Engineer: This site on a DUF1868 domain-containing protein from Alphaproteobacteria mixes charged, polar and greasy side chains, and a minibinder must repay the cost of stripping water from them.

The target is MARRIDFERFTESQNNTPPDRLGTRYDTKGFRPEAGNTVLCHLDNSALRHRAILETRARLQELLPDHLIFTPASSLHMTVFEGVVETRRTLDAWPKGLAPDASIPAATQHVMPHLQQFEAPGDFTVCPVGISPRGLYLDGVTSADRDIMRKWRDALTEPFGYRQATHDTYAFHMTFAYMLDWLPDTQLAPLERHAEELLAHLIAQAPHIPLRRPAFCTFEDMTHFEEILTL

The starting binder is HRDDDDDDDDAEAKALLKLLERAQELFQDSSNDGDLGENLEEIRDLAQQLLESAKSEDLKQYLKQLLRMVQQQLESSSRNGGDDHFDF

Folding the sequences together gives this model.
């Protein structure tokens, strides 16, 4: 079941400013410091089918040369709940009871006791539902999987102590890359066609994305997420 | 005189955290009602008032950060029409 994707949002004519986070989270030379914590499922590299995700990633890089900077394959994951990020200190994304200028280590210590008591809502299985220049959109395979994934997000609002304004419209995804620039508008139609072909191929090779169990992680940049507590 | 300064800083820090918690509660209560902008402006005004009375540079920095959080939220709420949450 494919997700409708607005590819126009990646084009020069639709954007007046550089890509989001360029110059802060990353630049043309690599990823920059941006500390945080999060709950995510790493891609399970012990599963043979993970290679289909790596192949898709490589094909995206060939399709859009010089437009993307890729995160390391070892960092690939699906975020479940974004956690605490040092550059995102909005009221709707900051833990209740935590000082607004707290460090990420302090935020991690604030949240950890609550997560140690967390009751996982259950297991779920995901499938790819779309491909964009940034990576994969993912969703639960069945309506039951989608319900459990929603319960995961809802339940995680308690230990983190916040609920974003966009919480209910969250799109599960696996980030492959970040934009270095916007695409020429002439690339729009080929991009849509190739994305459809890549998605069909990926579904044939990995109808279920092999993910590890959700884990609370810390990070210093987008290149590595250190699992400190399996949920 | 240091102990007196520490006591004042503790009281101001507690007031700051209470203000932040109240702001987050008001945001959560009103995010479905459409009163969010007015509540955020009231929180901004209160935080500005507290900043004017703050005694220590550490607490002034805390209040300035709170004002940044509120301003970021006001700007996010006024532009909130997209729902593609593809970040990391």
């Amino acid at each position: 079941m494919a997700r409708r994707i607005d590819f126009e949002r990646f084009t020069e004519s639709q954007n007046n400013t550089p890509p989001d986070r360029l110059g802060t989270r990353y630049d043309t030379k690599g990823f920059r410091p941006e500390a945080g914590n999060t709950v995510l499922c790493h891609l399970d590299n012990s599963a043979l089918r993970h290679r289909a995700i790596l192949e898709t990633r490589a094909r995206l890089q060939e399709l859009l040369p010089d437009h993307l900077i890729f995160t390391p394959a070892s960092s690939l994951h699906m975020t479940v709940f974004e956690g605490v990020v040092e550059t995102r200190r909005t009221l709707d994304a900051w833990p209740k009871g935590l000082a607004p200028d707290a460090s990420i280590p302090a935020a991690t210590q604030h949240v950890m006791p609550h997560l140690q008591q967390f009751e996982a809502p259950g297991d779920f299985t995901v499938c790819p539902v779309g491909i964009s220049p940034r990576g994969l959109y993912l969703d639960g395979v069945t309506s039951a999987d989608r319900d459990i994934m929603r319960k995961w997000r809802d339940a995680l609002t308690e230990p983190f102590g916040y609920r974003q304004a966009t919480h209910d419209t969250y799109a599960f995804h696996m980030t492959f890359a970040y934009m270095l620039d916007w695409l020429p508008d002439t690339q729009l139609a080929p991009l849509e066609r190739h994305a459809e072909e890549l998605l069909a191929h990926l579904i044939a090779q990995a109808p279920h994305i092999p993910l590890r169990r959700p884990a609370f992680c810390t990070f210093e940049d987008m290149t590595h997420f250190e699992e400190i507590l399996t949920l | 005189h240091r102990d007196d300064d520490d006591d004042d800083d503790d009281a101001e820090a507690k007031a700051l955290l209470k203000l932040l918690e109240r702001a987050q509660e008001l945001f959560q209560d009103s995010s479905n009602d459409g009163d969010l902008g007015e509540n955020l402006e009231e929180i901004r005004d209160l935080a500005q008032q507290l900043l004017e009375s703050a005694k220590s540079e550490d607490l002034k920095q805390y209040l300035k950060q709170l004002l940044r959080m509120v301003q970021q939220q006001l700007e996010s709420s006024s532009r909130n029409g997209g729902d593609d949450h593809f970040d990391f």

How is binding affected by L16Q with L66M?

Analyst: Hardly at all, as predicted. Every structure and outcome here is computed rather than measured. The swaps sit in binder helices 1 and 3, and neither version docks convincingly, so the start remains the running best.

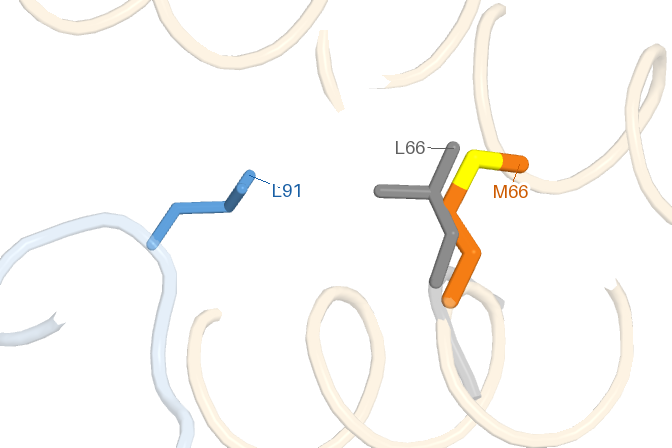
L66M near target Leu91, with old side chains gray, new ones orange and target residues blue. In every panel, a dashed line is a polar contact in that particular model; only those that persist from model to model count as bonds in the text.

Engineer: How does the Y62I, L66I, H85N variant compare with the running best?

Analyst: Its predicted affinity matches closely. Altering helix 3 and the binder's tail loop still yields no reliable placement, so nothing is kept.

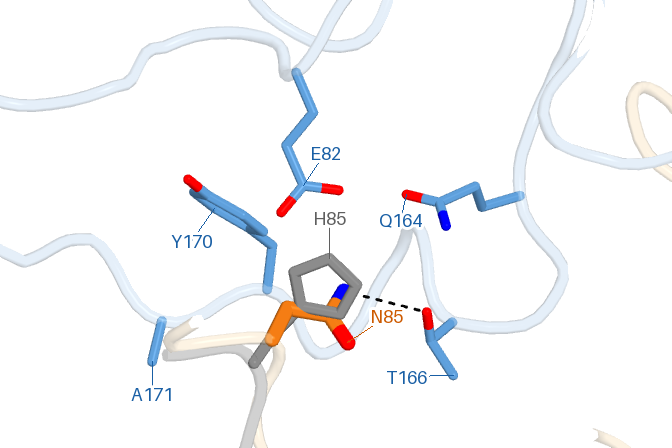
H85N with target Glu82, Gln164, Thr166, Tyr170 and Ala171.

Engineer: Would Q73N with F86W be a step backward?

Analyst: No, a large predicted step forward, and both are kept. A definite pose appears. In the tail, binder Trp86 lies against target Arg134, Gly135, Leu136, Tyr137 and His173 and hydrogen-bonds to Thr175. Binder Asn73, in helix 3, meets target Leu91. Tryptophan offers a broader ring and a donor that phenylalanine lacks, which may anchor the tail, though neither swap is tested alone.

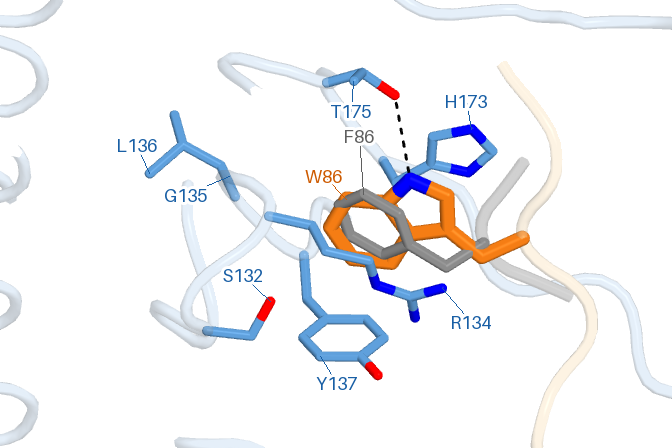
F86W with target Arg134, Gly135, Leu136, Tyr137, His173 and Thr175.

Engineer: Tell me if E21A, F27L and F88Q compromise binding.

Analyst: Yes, predicted binding is badly compromised, and the pose dissolves. In the running best's helix 1, Glu21 hydrogen-bonds to target Gly97's backbone and Phe27 covers target Leu91. Binder Phe88, the last residue, nestles among target Val85, Phe219, Met222 and Phe225. Glutamine may be too polar for that pocket, but the blame could be shared.

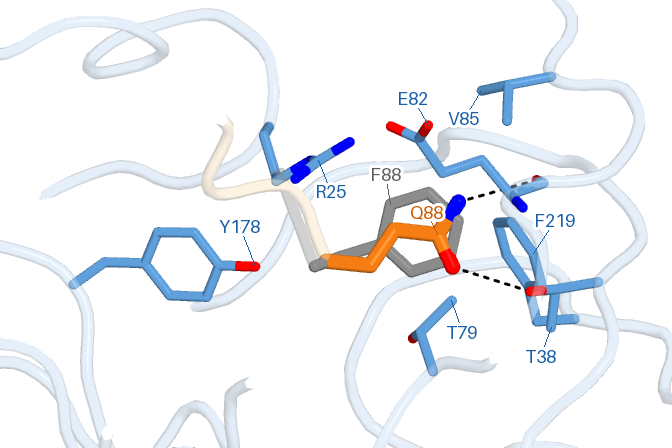
F88Q with target Thr38, Val85 and Phe219.

Engineer: I need a binder at least as good as the running best. Does E21Q, L40K, Q65Y clear that bar?

Analyst: No, it is predicted to fall far short, with no settled pose. Binder Glu21 loses its charge beside target Lys96, while Leu40, in helix 2, gains one beside greasy target Leu91. Binder Gln65, in helix 3, becomes bulkier where it fitted against target Arg89, Pro100 and Asp101. Any of these could hurt.

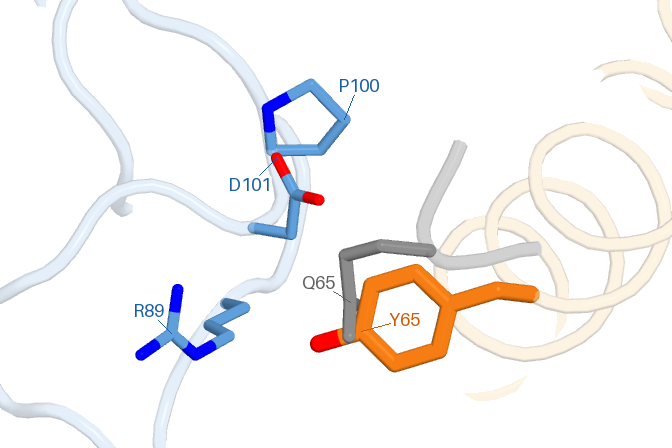
Q65Y with target Arg89, Pro100 and Asp101.

Engineer: Do Q28E and H85N reduce binding?

Analyst: Yes, sharply in the model, although the binder still docks. Binder His85 hydrogen-bonded to target Glu82 and Thr166 and paired backbones with Thr169 and Ala171. Asparagine keeps the Thr166 bond but loses Glu82 and the pairing, perhaps loosening the tail. Binder residue 28, in helix 1, also shifts from grazing target Arg163 to touching Lys96, so the cause isn't isolated.

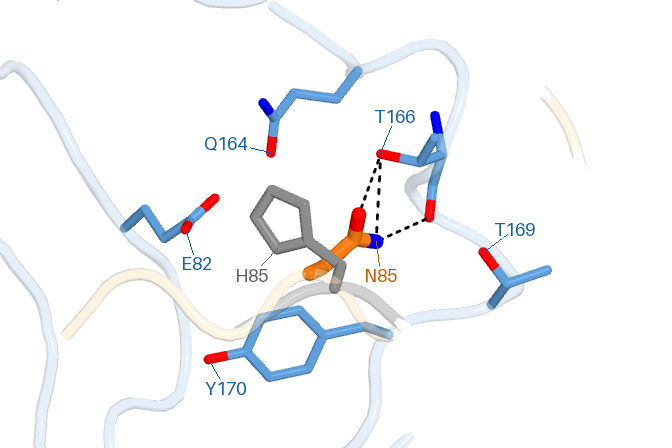
H85N with target Glu82, Thr166, Thr169 and Tyr170.

Engineer: How is binding affected by Q61Y, D84F and F88Y?

Analyst: Very negatively, by prediction, and docking becomes uncertain. Binder Gln61, in helix 3, had touched target Asp101, and the tail's Asp84 formed salt bridges with target Arg3 and Arg9, which phenylalanine cannot. Binder Tyr88 also adds a hydroxyl that the largely nonpolar pocket may not accommodate.

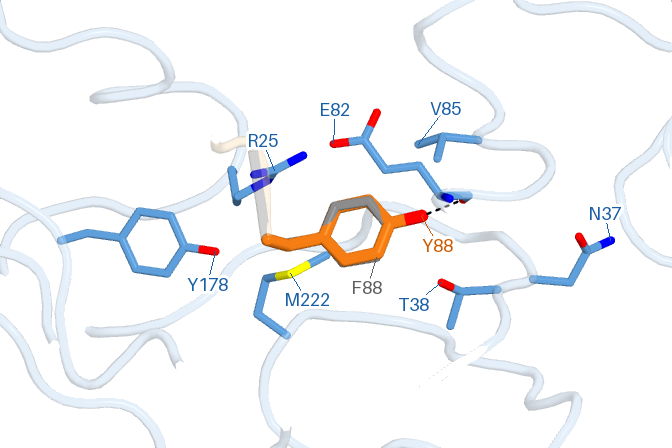
F88Y with target Thr38, Glu82, Val85 and Met222.

Engineer: How does F27V, Q72N, F88I compare in affinity?

Analyst: It is predicted to outperform the running best, and replaces it. Binder Ile88 retains the ring's contacts with target Val85, Phe219, Met222 and Phe225, suggesting that the pocket needs no aromatic partner. Binder Val27 keeps target Leu91 but releases Asp92 and Ala165, while Asn72, in helix 3, only brushes target Thr90. Binder Ala23 now reaches target Leu91 and Leu40 leaves it. These contacts don't clearly explain the gain.

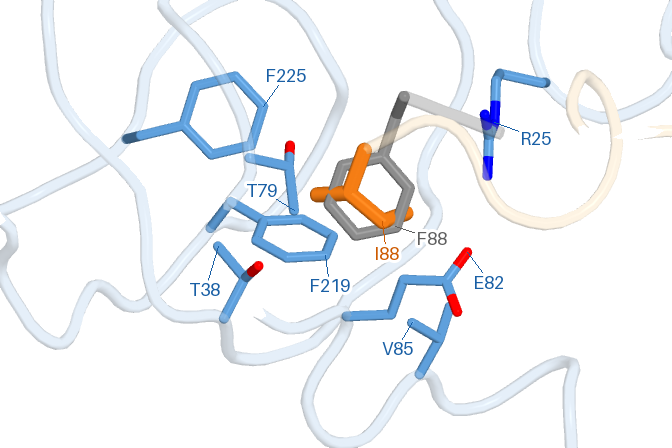
F88I with target Thr38, Thr79, Val85, Phe219 and Phe225.

Engineer: Would Q65R, N73I and D87P be a step backward?

Analyst: Yes, modelled binding worsens greatly, leaving no dependable pose. Binder Asp87 had a backbone hydrogen bond to target Arg25, and proline both restricts the tail and removes a negative charge near arginines. Binder Arg65 might also repel target Arg89, and Ile73 replaces the asparagine against target Leu91.

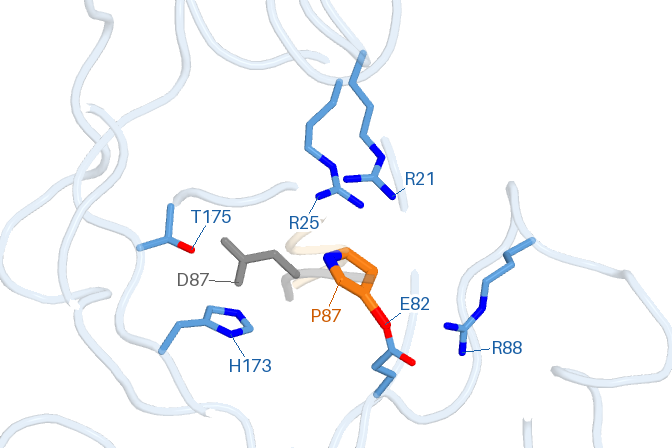
D87P with target Arg21, Arg25, Arg88 and His173.

Engineer: Tell me if L17S, E21Y and M69F compromise binding.

Analyst: Severely, the prediction says, and the placement is lost. Binder Leu17 rested on target Gly97, which Glu21 only skimmed. Binder Met69, in helix 3, fitted among target Arg89, Leu91, Trp94 and Pro100. A rigid ring may suit that space less than flexible methionine, though serine's smaller, polar surface could matter too.

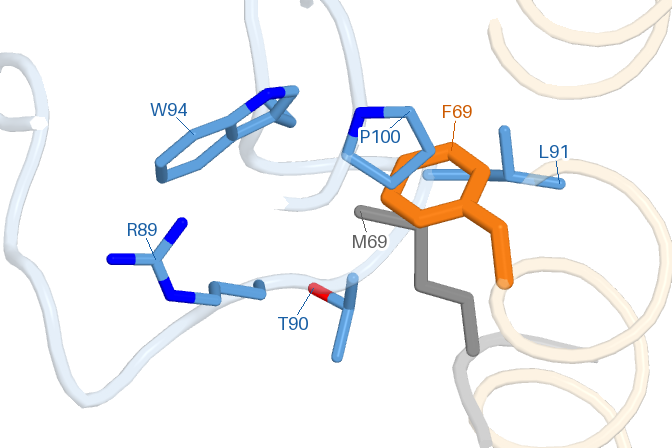
M69F with target Arg89, Thr90, Leu91, Trp94 and Pro100.

Engineer: Does L17G, L66Q, V70L at least equal the running best?

Analyst: No, it falls far below in the prediction, without a credible pose. Glycine removes the binder side chain lying on target Gly97 and may destabilize helix 1. Binder Leu66 and Val70 had only glancing contact with target Pro100 and Leu91, respectively, so those swaps might instead disturb the binder's fold.

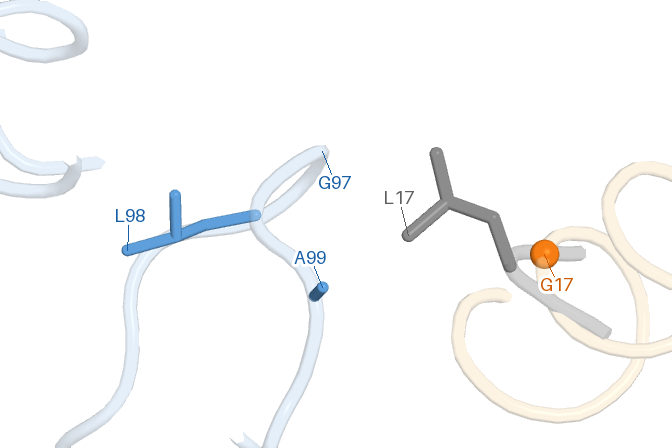
L17G with target Gly97, Leu98 and Ala99, the variant overlaid on the earlier pose.

Engineer: Do L20A, Y62W and L66H reduce binding?

Analyst: Yes, the computed drop is large. Binder Leu20, in helix 1, and Tyr62, in helix 3, both leaned on target Pro100, and neither replacement holds a lasting contact. Binder His66 now sits against that proline, apparently without compensating for the lost nonpolar cover.

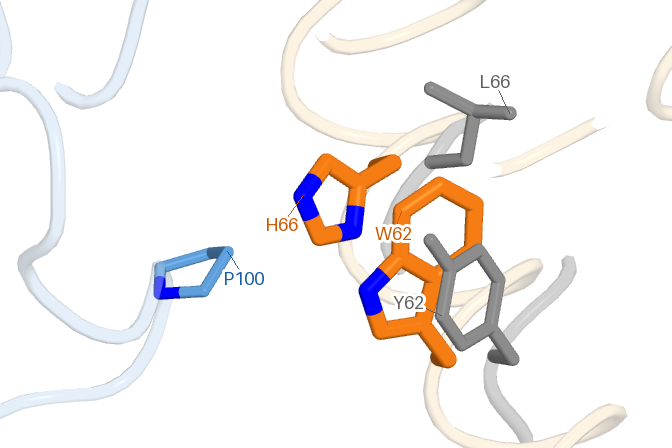
Y62W and L66H with target Pro100, the old binder overlaid on the new pose.

Engineer: How is binding affected by L66G, N72H and D84G?

Analyst: Negatively, in the model. Binder Asp84's salt bridges, here with target Arg9 and Arg134, disappear, and glycine merely grazes target Tyr137 and Ala171. Binder His72 makes fuller contact with target Thr90, while Gly66 remains marginal at Pro100. The missing charge or a floppier helix 3 could be responsible.

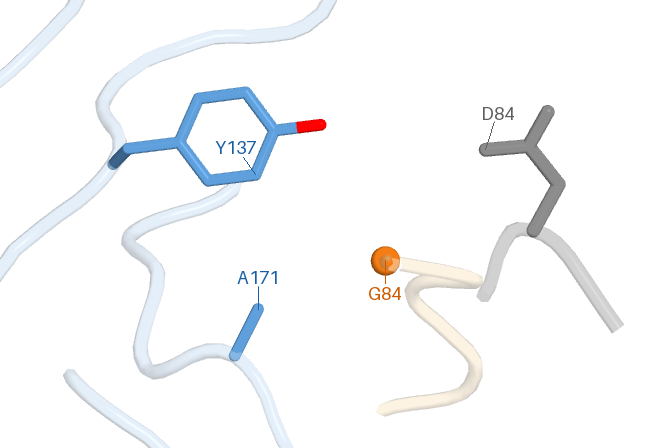
D84G with target Tyr137 and Ala171, the old binder overlaid on the new pose.

Engineer: How does E25D, Y62F, I88L compare with the running best?

Analyst: It comes out ahead in predicted affinity, and all three carry forward. Binder Asp25 turns a faint touch on target Lys96 into a salt bridge, and helix 1 neighbours Gln24 and Gln28 engage that lysine too. Binder Phe62 keeps tyrosine's contacts with target Ala99 and Pro100. Binder Leu88 stays against target Phe219 and Met222 and adds a backbone hydrogen bond to Thr79 beside the one to His77. The gain comes despite binder Asp84 losing target Arg9 and Arg134.

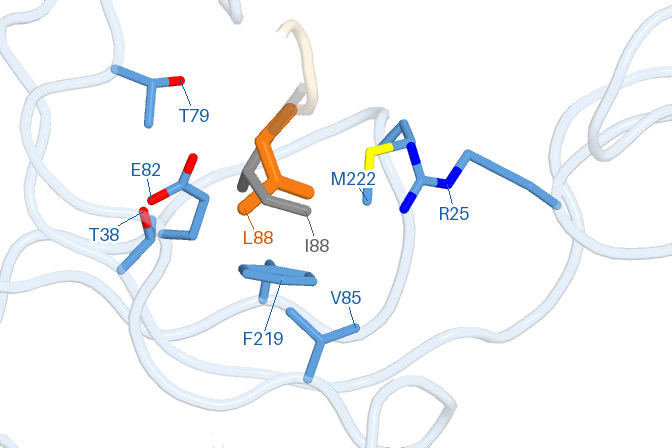
I88L with target Thr79, Glu82, Phe219 and Met222.

Engineer: Would D25E with F62A be a step backward?

Analyst: No, the prediction is more like standing still, so the running best stays. Binder Glu25 loses the bridge to target Lys96, and Ala62 keeps target Pro100 but not Ala99. Neither the bridge nor the ring seems essential, which hints, without proof, that binder Leu88 drove the previous round's gain.

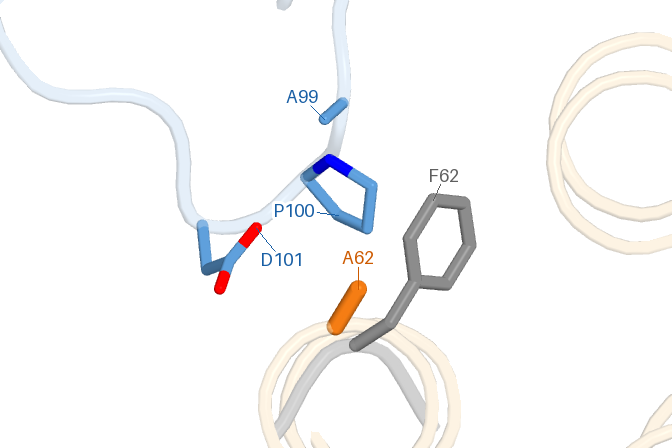
F62A with target Ala99, Pro100 and Asp101.

Engineer: Which design is best overall?

Analyst: The one from round 14, predicted to bind far better than the start through a confidently modelled interface. It carries E25D, F27V, Y62F, Q72N, Q73N, F86W and F88L.

Its sequence is HRDDDDDDDDAEAKALLKLLERAQDLVQDSSNDGDLGENLEEIRDLAQQLLESAKSEDLKQFLKQLLRMVQNNLESSSRNGGDDHWDL

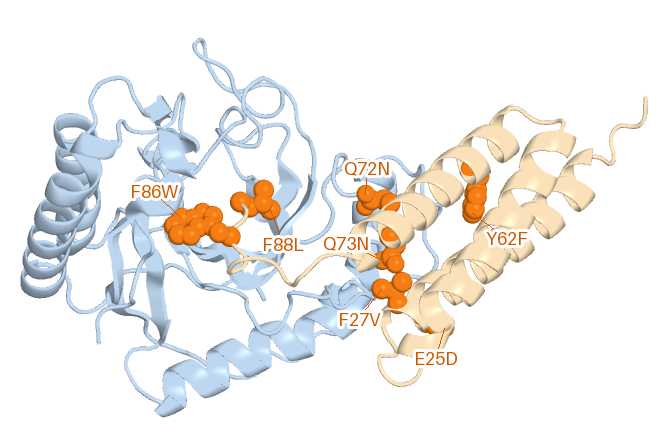
The final complex, with the target pale blue, the binder pale orange and side chains changed from the start as orange spheres.

Engineer: What does this target want from a binder?

Analyst: The predictions favor a tail with tryptophan at 86, hydrogen-bonding histidine at 85 and a nonpolar residue, best of all probably leucine, at 88. They favor aspartates at 84, beside target Arg3, and 87, beside target Arg21, Arg25 and Arg88. On the helices, binder Leu17, Leu20, Val27 and Met69 supply nonpolar cover for the target loop from Arg89 to Asp101, helped by neutral, polar Gln65 and Asn73. Binder positions 25 and 62 look more forgiving.

They disfavor polar groups at binder 88, proline at 87, losing the charge at 84, shrinking 17 or 20, and bulkier residues at 65 or 69. Each warning comes from combined swaps, so it remains an inference.